# Fitting a nanobody to TonB

The target is TonB from Burkholderiales, an energy transducer that powers nutrient import across the bacterial outer membrane.

Target sequence: MTEGQVQYVRQPTPAFPSISRRLGESGKVVVGIYFSADGFAKRVVLQQSSGFDRLDKAALDAAITAQVTPIRRPGANAETMYLLAAPFNFVLN

Starting nanobody: QVQLQESGGGLVQAGGSLRLSCAASGNISDFDPMGWYRQAPGKEREFVAAISWSGRTRYADSVKGRFTISRDNAKNTVYLQMNSLKPEDTAVYYCASFLDDYWGQGTQVTVSS

Computed backbone of the complex, before any changes:
């Protein structure tokens, strides 16, 4: 729904927790970010856990920084929200 | 069973300052991002500011540079320092959690010209 008409103004970038690096924790987290038409996140939900609470929390913490270009759609009102699935890959090197 | 309680609203002259507080009680998650929204009569609720558990912040353009959000994790409280207030800042201000979607009852801020 949002890929071709929504661009990040501020793309969230989680910090890889240092404890997770030391413990060898890795994986993918998907956070659902609900944006209003003005492009600010109004709600975040965990759509896919990495299996590690620390990584999931890092992704959720970063998601609050997300901002997209304002969204203009016919029929939308101020209460319309747009869901963007935001994947975060925590890769050990 | 989480309760969010706002305080600090009131009547202030344009150019003045107010500090809002939002105390969270109950089993709110430590990592739940918190924020402030506002709603003027006859208008839709709009985003004001948000702060993550680690201290990352976001502001609406209309308040950037005038409002500062902060967090005291020991008191489980979020603050909104509002400086250089304008009549258009008049609204009911709501505290909200982003992950668990809890909302406070709101506190009125009225800025006279």

Numbering runs sequentially along each chain, without an antibody scheme. All structures and binding effects here are computed rather than measured.

The nanobody straddles a helix and a neighboring strand. Its CDR2 loop gathers around the target's helical Asp61, CDR1 rests on target Lys57, Leu60 and Ile64, and CDR3 lies along the strand at target Lys42 to Val44. Each mutant of the nanobody is compared with the incumbent, the best design so far.

## Across the binding loops

Weaker or stronger: the binder with Pro33Leu, Ser52Thr and Tyr59Lys?

Prediction: Weaker. In the incumbent, Pro33 rests on target Ile64, Ser52 hydrogen-bonds to target Asp61, and Tyr59 grazes target Phe40. The mutant has no reliable pose, and the blame cannot be divided.

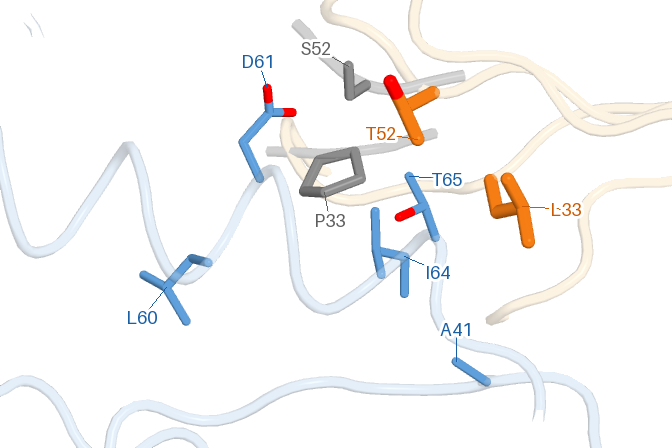
Ser52Thr and Pro33Leu near target Asp61 and Ile64, with old side chains gray, new ones orange and target residues blue. Each close-up shows one of several predicted models, with close polar atoms joined by dashes; some don't hold up in repeat predictions, and the text doesn't count them.

Do Phe31Gln, Ser52Val and Phe98Val tend to improve or spoil binding?

Prediction: They tend to spoil it. Phe31 covers target Lys57 and Leu60, while Phe98 spans target Ala41 to Arg43 and Ile64. Removing these rings and the Ser52 hydroxyl leaves no convincing complex, though any of the changes could be responsible.

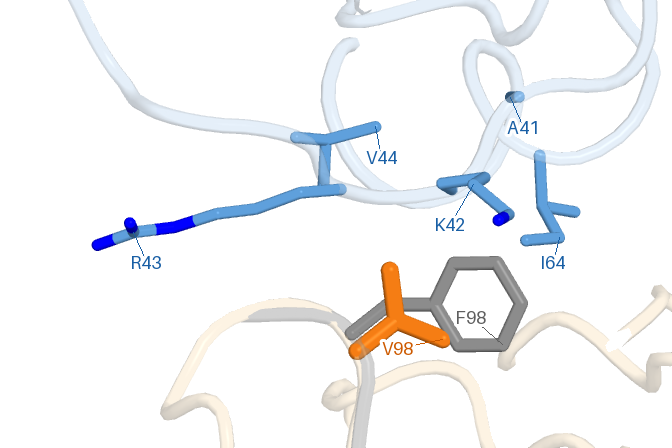
Phe98Val, overlaid on the earlier pose, beside target Ala41 to Val44 and Ile64.

How do Phe31Leu, Phe98Leu and Asp101Gln affect affinity?

Prediction: Affinity increases. Leu31 keeps the contacts with target Lys57 and Leu60. Leu98 touches less than phenylalanine but preserves the backbone hydrogen bond to target Val44. Gln101 still leans on target Arg43, and its amide can now donate a hydrogen bond to the backbone of target Lys42. The binder's Asp30 also gains a salt bridge to target Lys57. The credit belongs to the set, which becomes the incumbent.

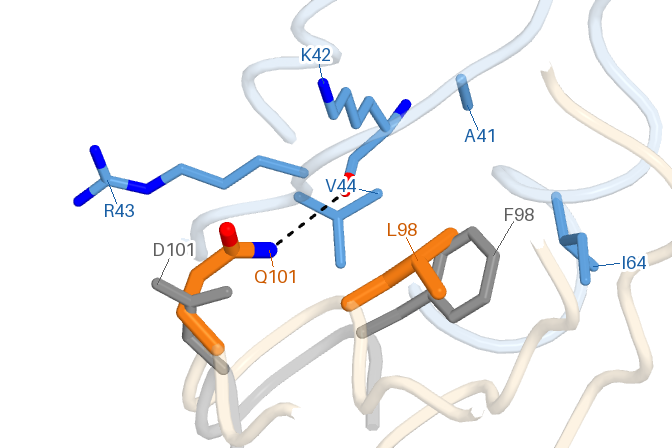
Phe98Leu and Asp101Gln beside target Lys42, Arg43 and Val44.

## CDR2 and the helix

Weaker or stronger: the binder with Ser52Phe?

Prediction: Much weaker. Ser52 nestles against target Asp61 and Ile64, hydrogen-bonding to the aspartate. A phenyl ring cannot make that bond and is probably too large. No dependable pose emerges.

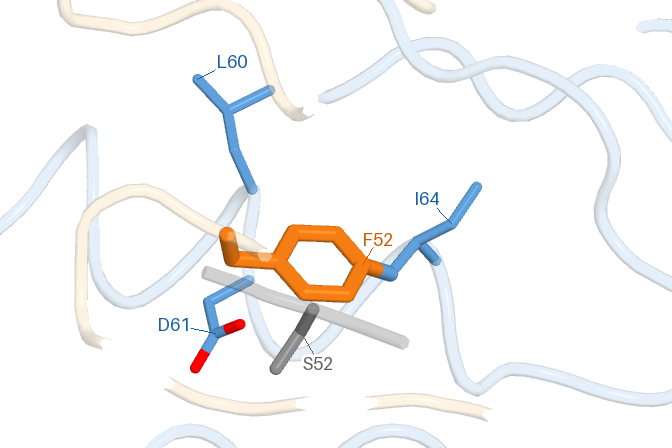
Ser52Phe near target Leu60, Asp61 and Ile64.

Do Ser54Val, Arg58Lys and Leu98Val tend to improve or spoil binding?

Prediction: They tend to spoil it badly, leaving the pose unresolved. Valine lacks the hydroxyl that Ser54 offers target Asp61, lysine replaces an arginine bonded to target Gln67, and position 98 shortens against the target strand. Their separate effects are unknown.

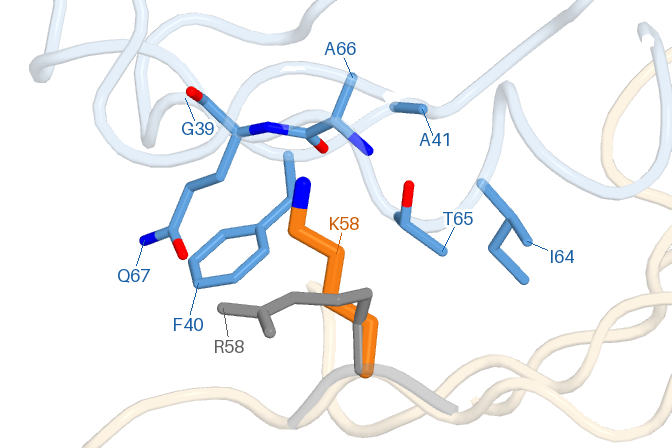
Arg58Lys, overlaid on the earlier pose, near target Phe40, Thr65 and Gln67.

How does Arg58Asn affect affinity?

Prediction: Affinity increases greatly. Arg58 holds a positive charge close to target Arg10. Neutral asparagine instead hydrogen-bonds to that arginine and to the target backbone from Ile64 to Ala66, while touching target Phe40. Relief from repulsion and a better polar fit likely outweigh some lost bonds between CDR2 and target Asp61. This is the new incumbent.

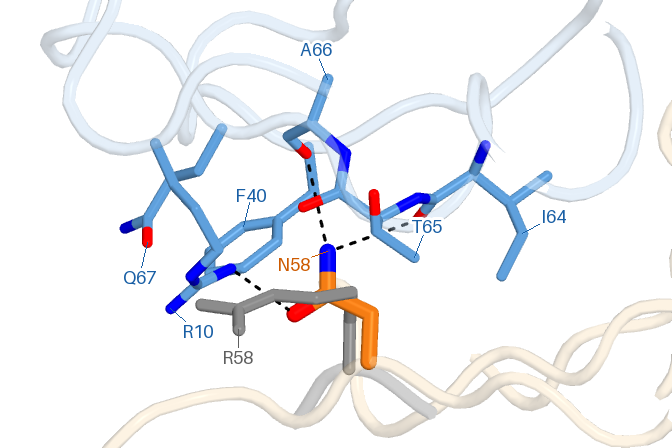
Arg58Asn among target Arg10, Phe40 and Ile64 to Gln67.

Weaker or stronger: the binder with Ser52Lys?

Prediction: Much weaker. A positive charge beside target Asp61 sounds attractive, yet the mutant finds no credible pose. Serine's snug place against target Asp61 and Ile64 apparently cannot hold a long side chain.

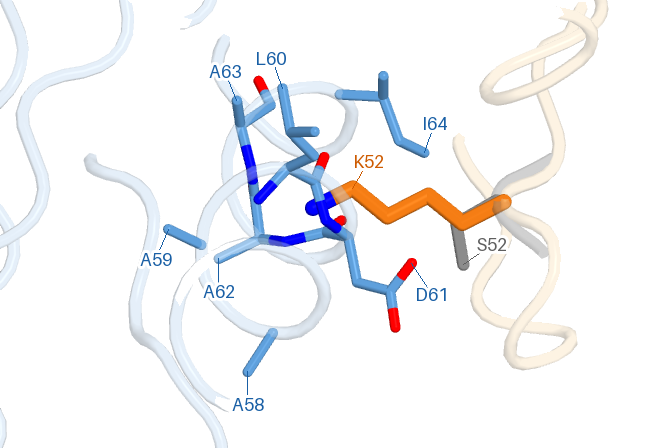
Ser52Lys, overlaid on the earlier pose, against the target helix around Asp61.

## CDR3, CDR1 and the strand edge

Does Leu99Tyr tend to improve or spoil binding?

Prediction: It seems to do neither. Leu99 touches target Val44, and tyrosine extends that reach to target Val45 and Leu60. The added contact brings no evident benefit, so leucine stays.

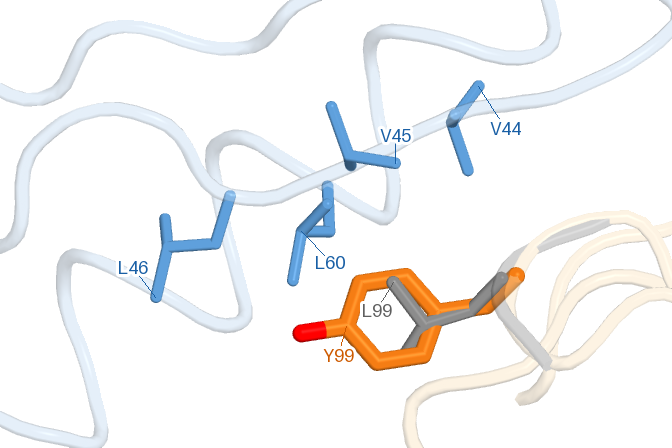
Leu99Tyr beside target Val44, Val45 and Leu60.

How do Leu31Asp, Ile51Met and Leu98Lys affect affinity?

Prediction: Affinity decreases sharply. Asp31 forms a salt bridge with target Lys57, but the binder's Asp30 loses its own, and position 31 leaves target Leu60. Met51, like isoleucine, only brushes target Ile64. Lys98 gives up all steady contact, including the backbone bond to target Val44. That loss is a plausible cause, though it is not tested alone.

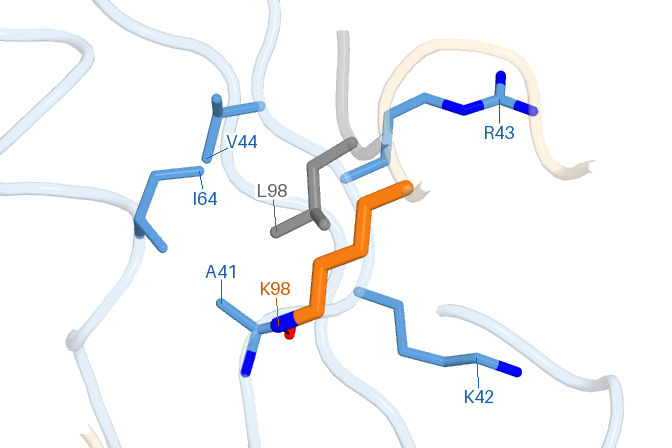
Leu98Lys beside target Ala41 to Val44 and Ile64.

Weaker or stronger: the binder with Arg56Ser, Leu98Ile and Leu99Arg?

Prediction: Much weaker, with no trustworthy pose. Serine is probably too short to repeat Arg56's bond to the backbone of target Thr13. Isoleucine reshapes the contact with target Ala41 and Lys42, and arginine puts charge where Leu99 meets target Val44. Any could contribute.

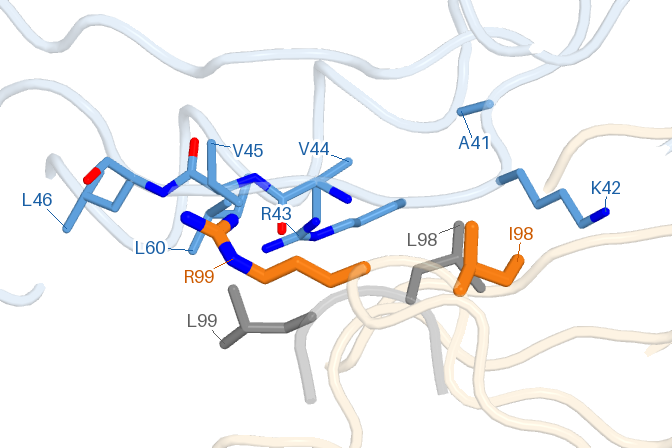
Leu98Ile and Leu99Arg, overlaid on the earlier pose, along target Ala41 to Leu46.

Do Leu31Phe, Arg56Ser and Leu98Val tend to improve or spoil binding?

Prediction: They tend to spoil it badly, and no firm pose remains. Phe31 sits on target Lys57 and Leu60 in the starting design, so suspicion falls more on the shortened side chains at 56 and 98.

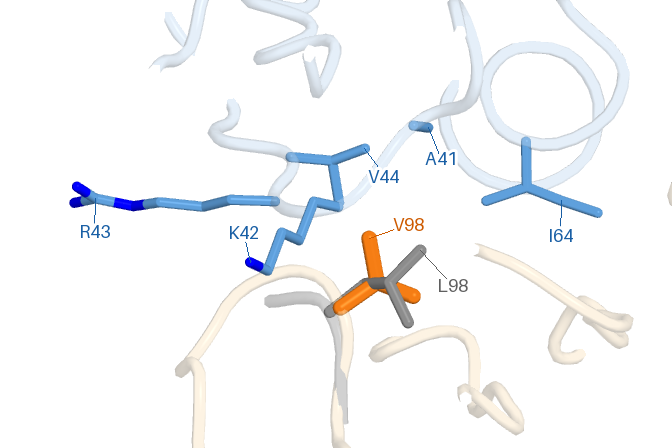
Leu98Val, overlaid on the earlier pose, near target Ala41, Lys42 and Val44.

How does Leu31Val affect affinity?

Prediction: There is no discernible effect. Valine keeps target Lys57 but no longer reaches target Leu60, suggesting that this contact is dispensable. The binder's Asn58 also loses its bond to the backbone of target Thr65. The incumbent stands.

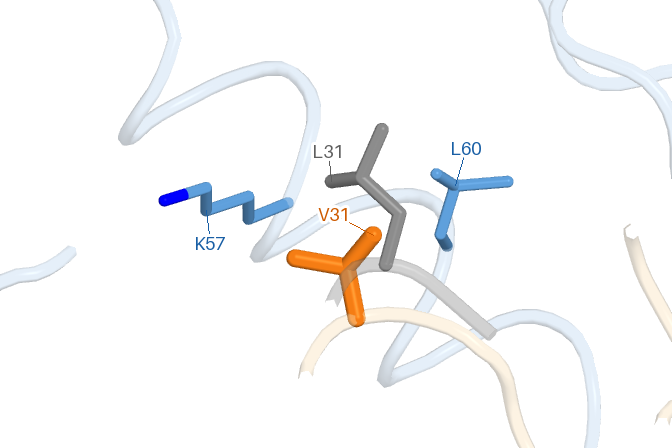
Leu31Val beside target Lys57 and Leu60.

Weaker or stronger: the binder with Leu98Thr?

Prediction: Much weaker. Leu98 lies against target Ala41 and Lys42 with its backbone bonded to target Val44, and threonine alone is enough to unsettle the pose. Like valine and isoleucine, it branches right next to the backbone, a shape that may fit poorly here. Its polarity may add to the cost.

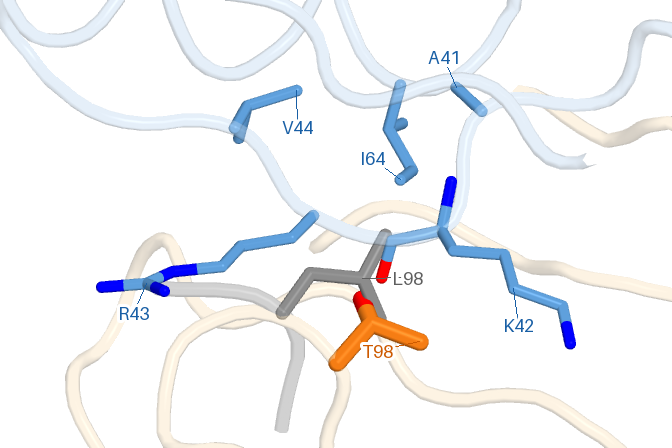
Leu98Thr beside target Ala41, Lys42 and Val44.

## Around target Asp61 and Ile64

Does Pro33Gly tend to improve or spoil binding?

Prediction: It tends to improve it. Proline presses on target Val44 and Ile64, whereas glycine only skims Ile64. Meanwhile, the binder's Trp53 and Ser54 regain backbone bonds to target Asp61, and Arg56 recovers its salt bridge there, although Tyr37, Phe47 and Asn58 shed bonds elsewhere. Removing the rigid ring may let CDR2 settle against the helix. This mutant becomes the incumbent.

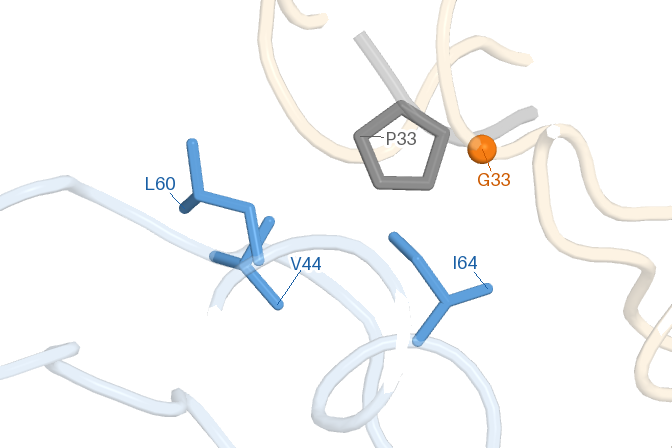
Pro33Gly near target Val44, Leu60 and Ile64.

How does Arg56His affect affinity?

Prediction: Affinity decreases. Arg56 lies across target Ala62 and Thr65, pairs with target Asp61 and bonds to the backbone of target Thr13. Shorter and mostly uncharged, histidine manages only glancing contact with Asp61 and Thr65.

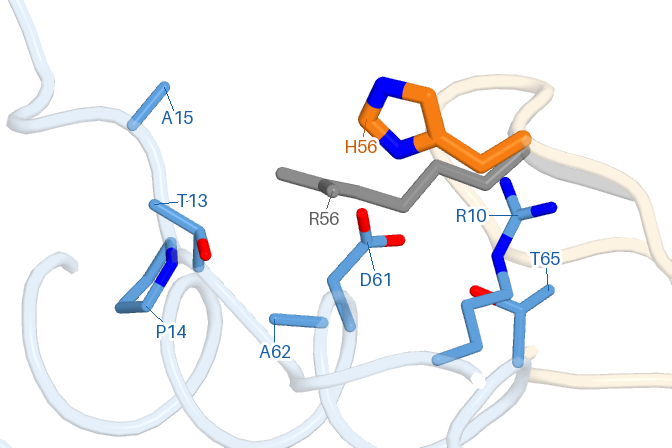
Arg56His near target Thr13, Asp61, Ala62 and Thr65.

Weaker or stronger: the binder with Ser52Leu?

Prediction: Much weaker, with no reliable pose. Leucine might seem a good partner for target Ile64, but it adds bulk and removes the hydroxyl bonded to target Asp61. As with phenylalanine and lysine, crowding is a likely explanation.

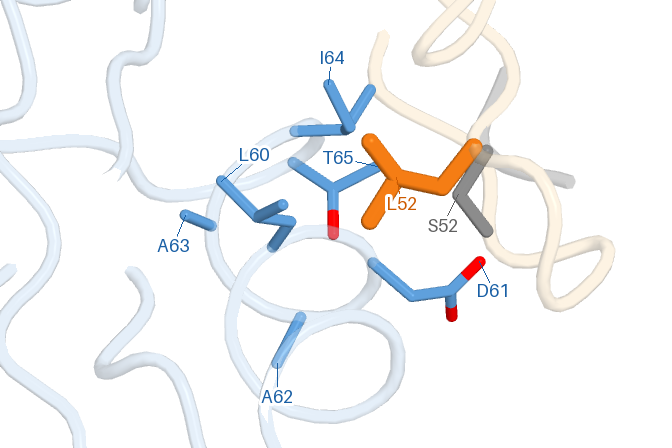
Ser52Leu, overlaid on the earlier pose, near target Asp61 and Ile64.

Does Arg56Phe tend to improve or spoil binding?

Prediction: It tends to spoil it badly. The ring cannot reproduce arginine's bonds to target Asp61 and Thr13, and only grazes target Thr65. The pose shifts, and the binder's Asn58 loses touch with target Arg10 and Phe40.

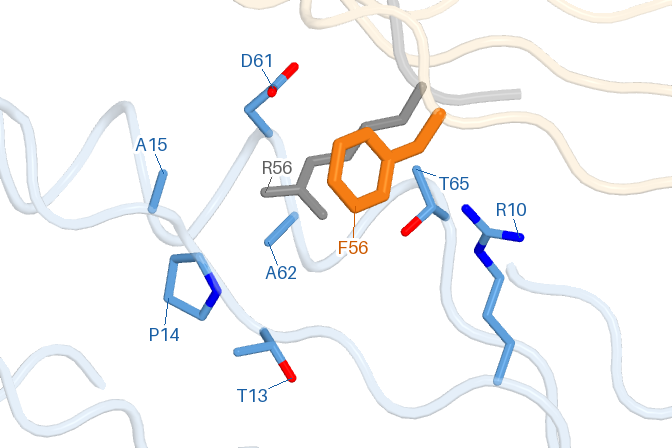
Arg56Phe near target Arg10, Thr13, Asp61 and Thr65.

## The whole interface

The best design carries Phe31Leu, Pro33Gly, Arg58Asn, Phe98Leu and Asp101Gln. Its modelled interface is confident, and it is predicted to bind far better than the start.

Final sequence: QVQLQESGGGLVQAGGSLRLSCAASGNISDLDGMGWYRQAPGKEREFVAAISWSGRTNYADSVKGRFTISRDNAKNTVYLQMNSLKPEDTAVYYCASLLDQYWGQGTQVTVSS

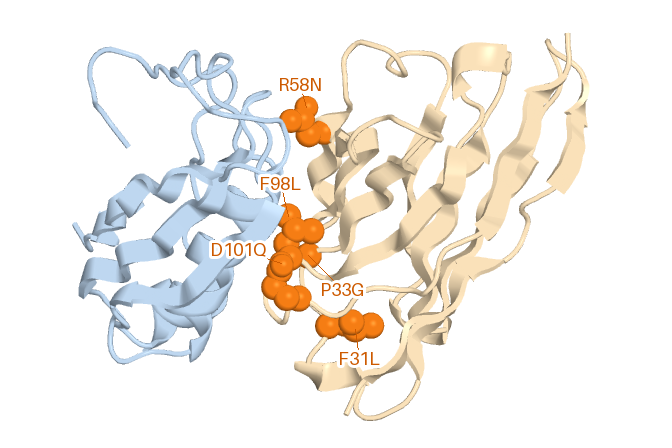
The final complex, with target pale blue, binder pale orange and side chains that differ from the start as orange spheres.

The predictions favor a CDR2 built around target Asp61: a small hydrogen-bonding serine at 52, supported by Ser54 and the loop backbone, and a long, positive arginine at 56 that also reaches target Thr13. Bulk at 52 and rings at 56 fare poorly. Near target Arg10, position 58 does better with a compact neutral amide than with arginine, while glycine beats proline at 33.

Along the target strand, the predictions favor leucine at 98, with its backbone bonded to target Val44, accompanied by glutamine at 101. Avoid threonine at 98, and treat valine, isoleucine and lysine there with suspicion, although they appear only alongside other mutations. Positions 31 and 99 are more forgiving, accepting leucine or valine at the first and leucine or tyrosine at the second.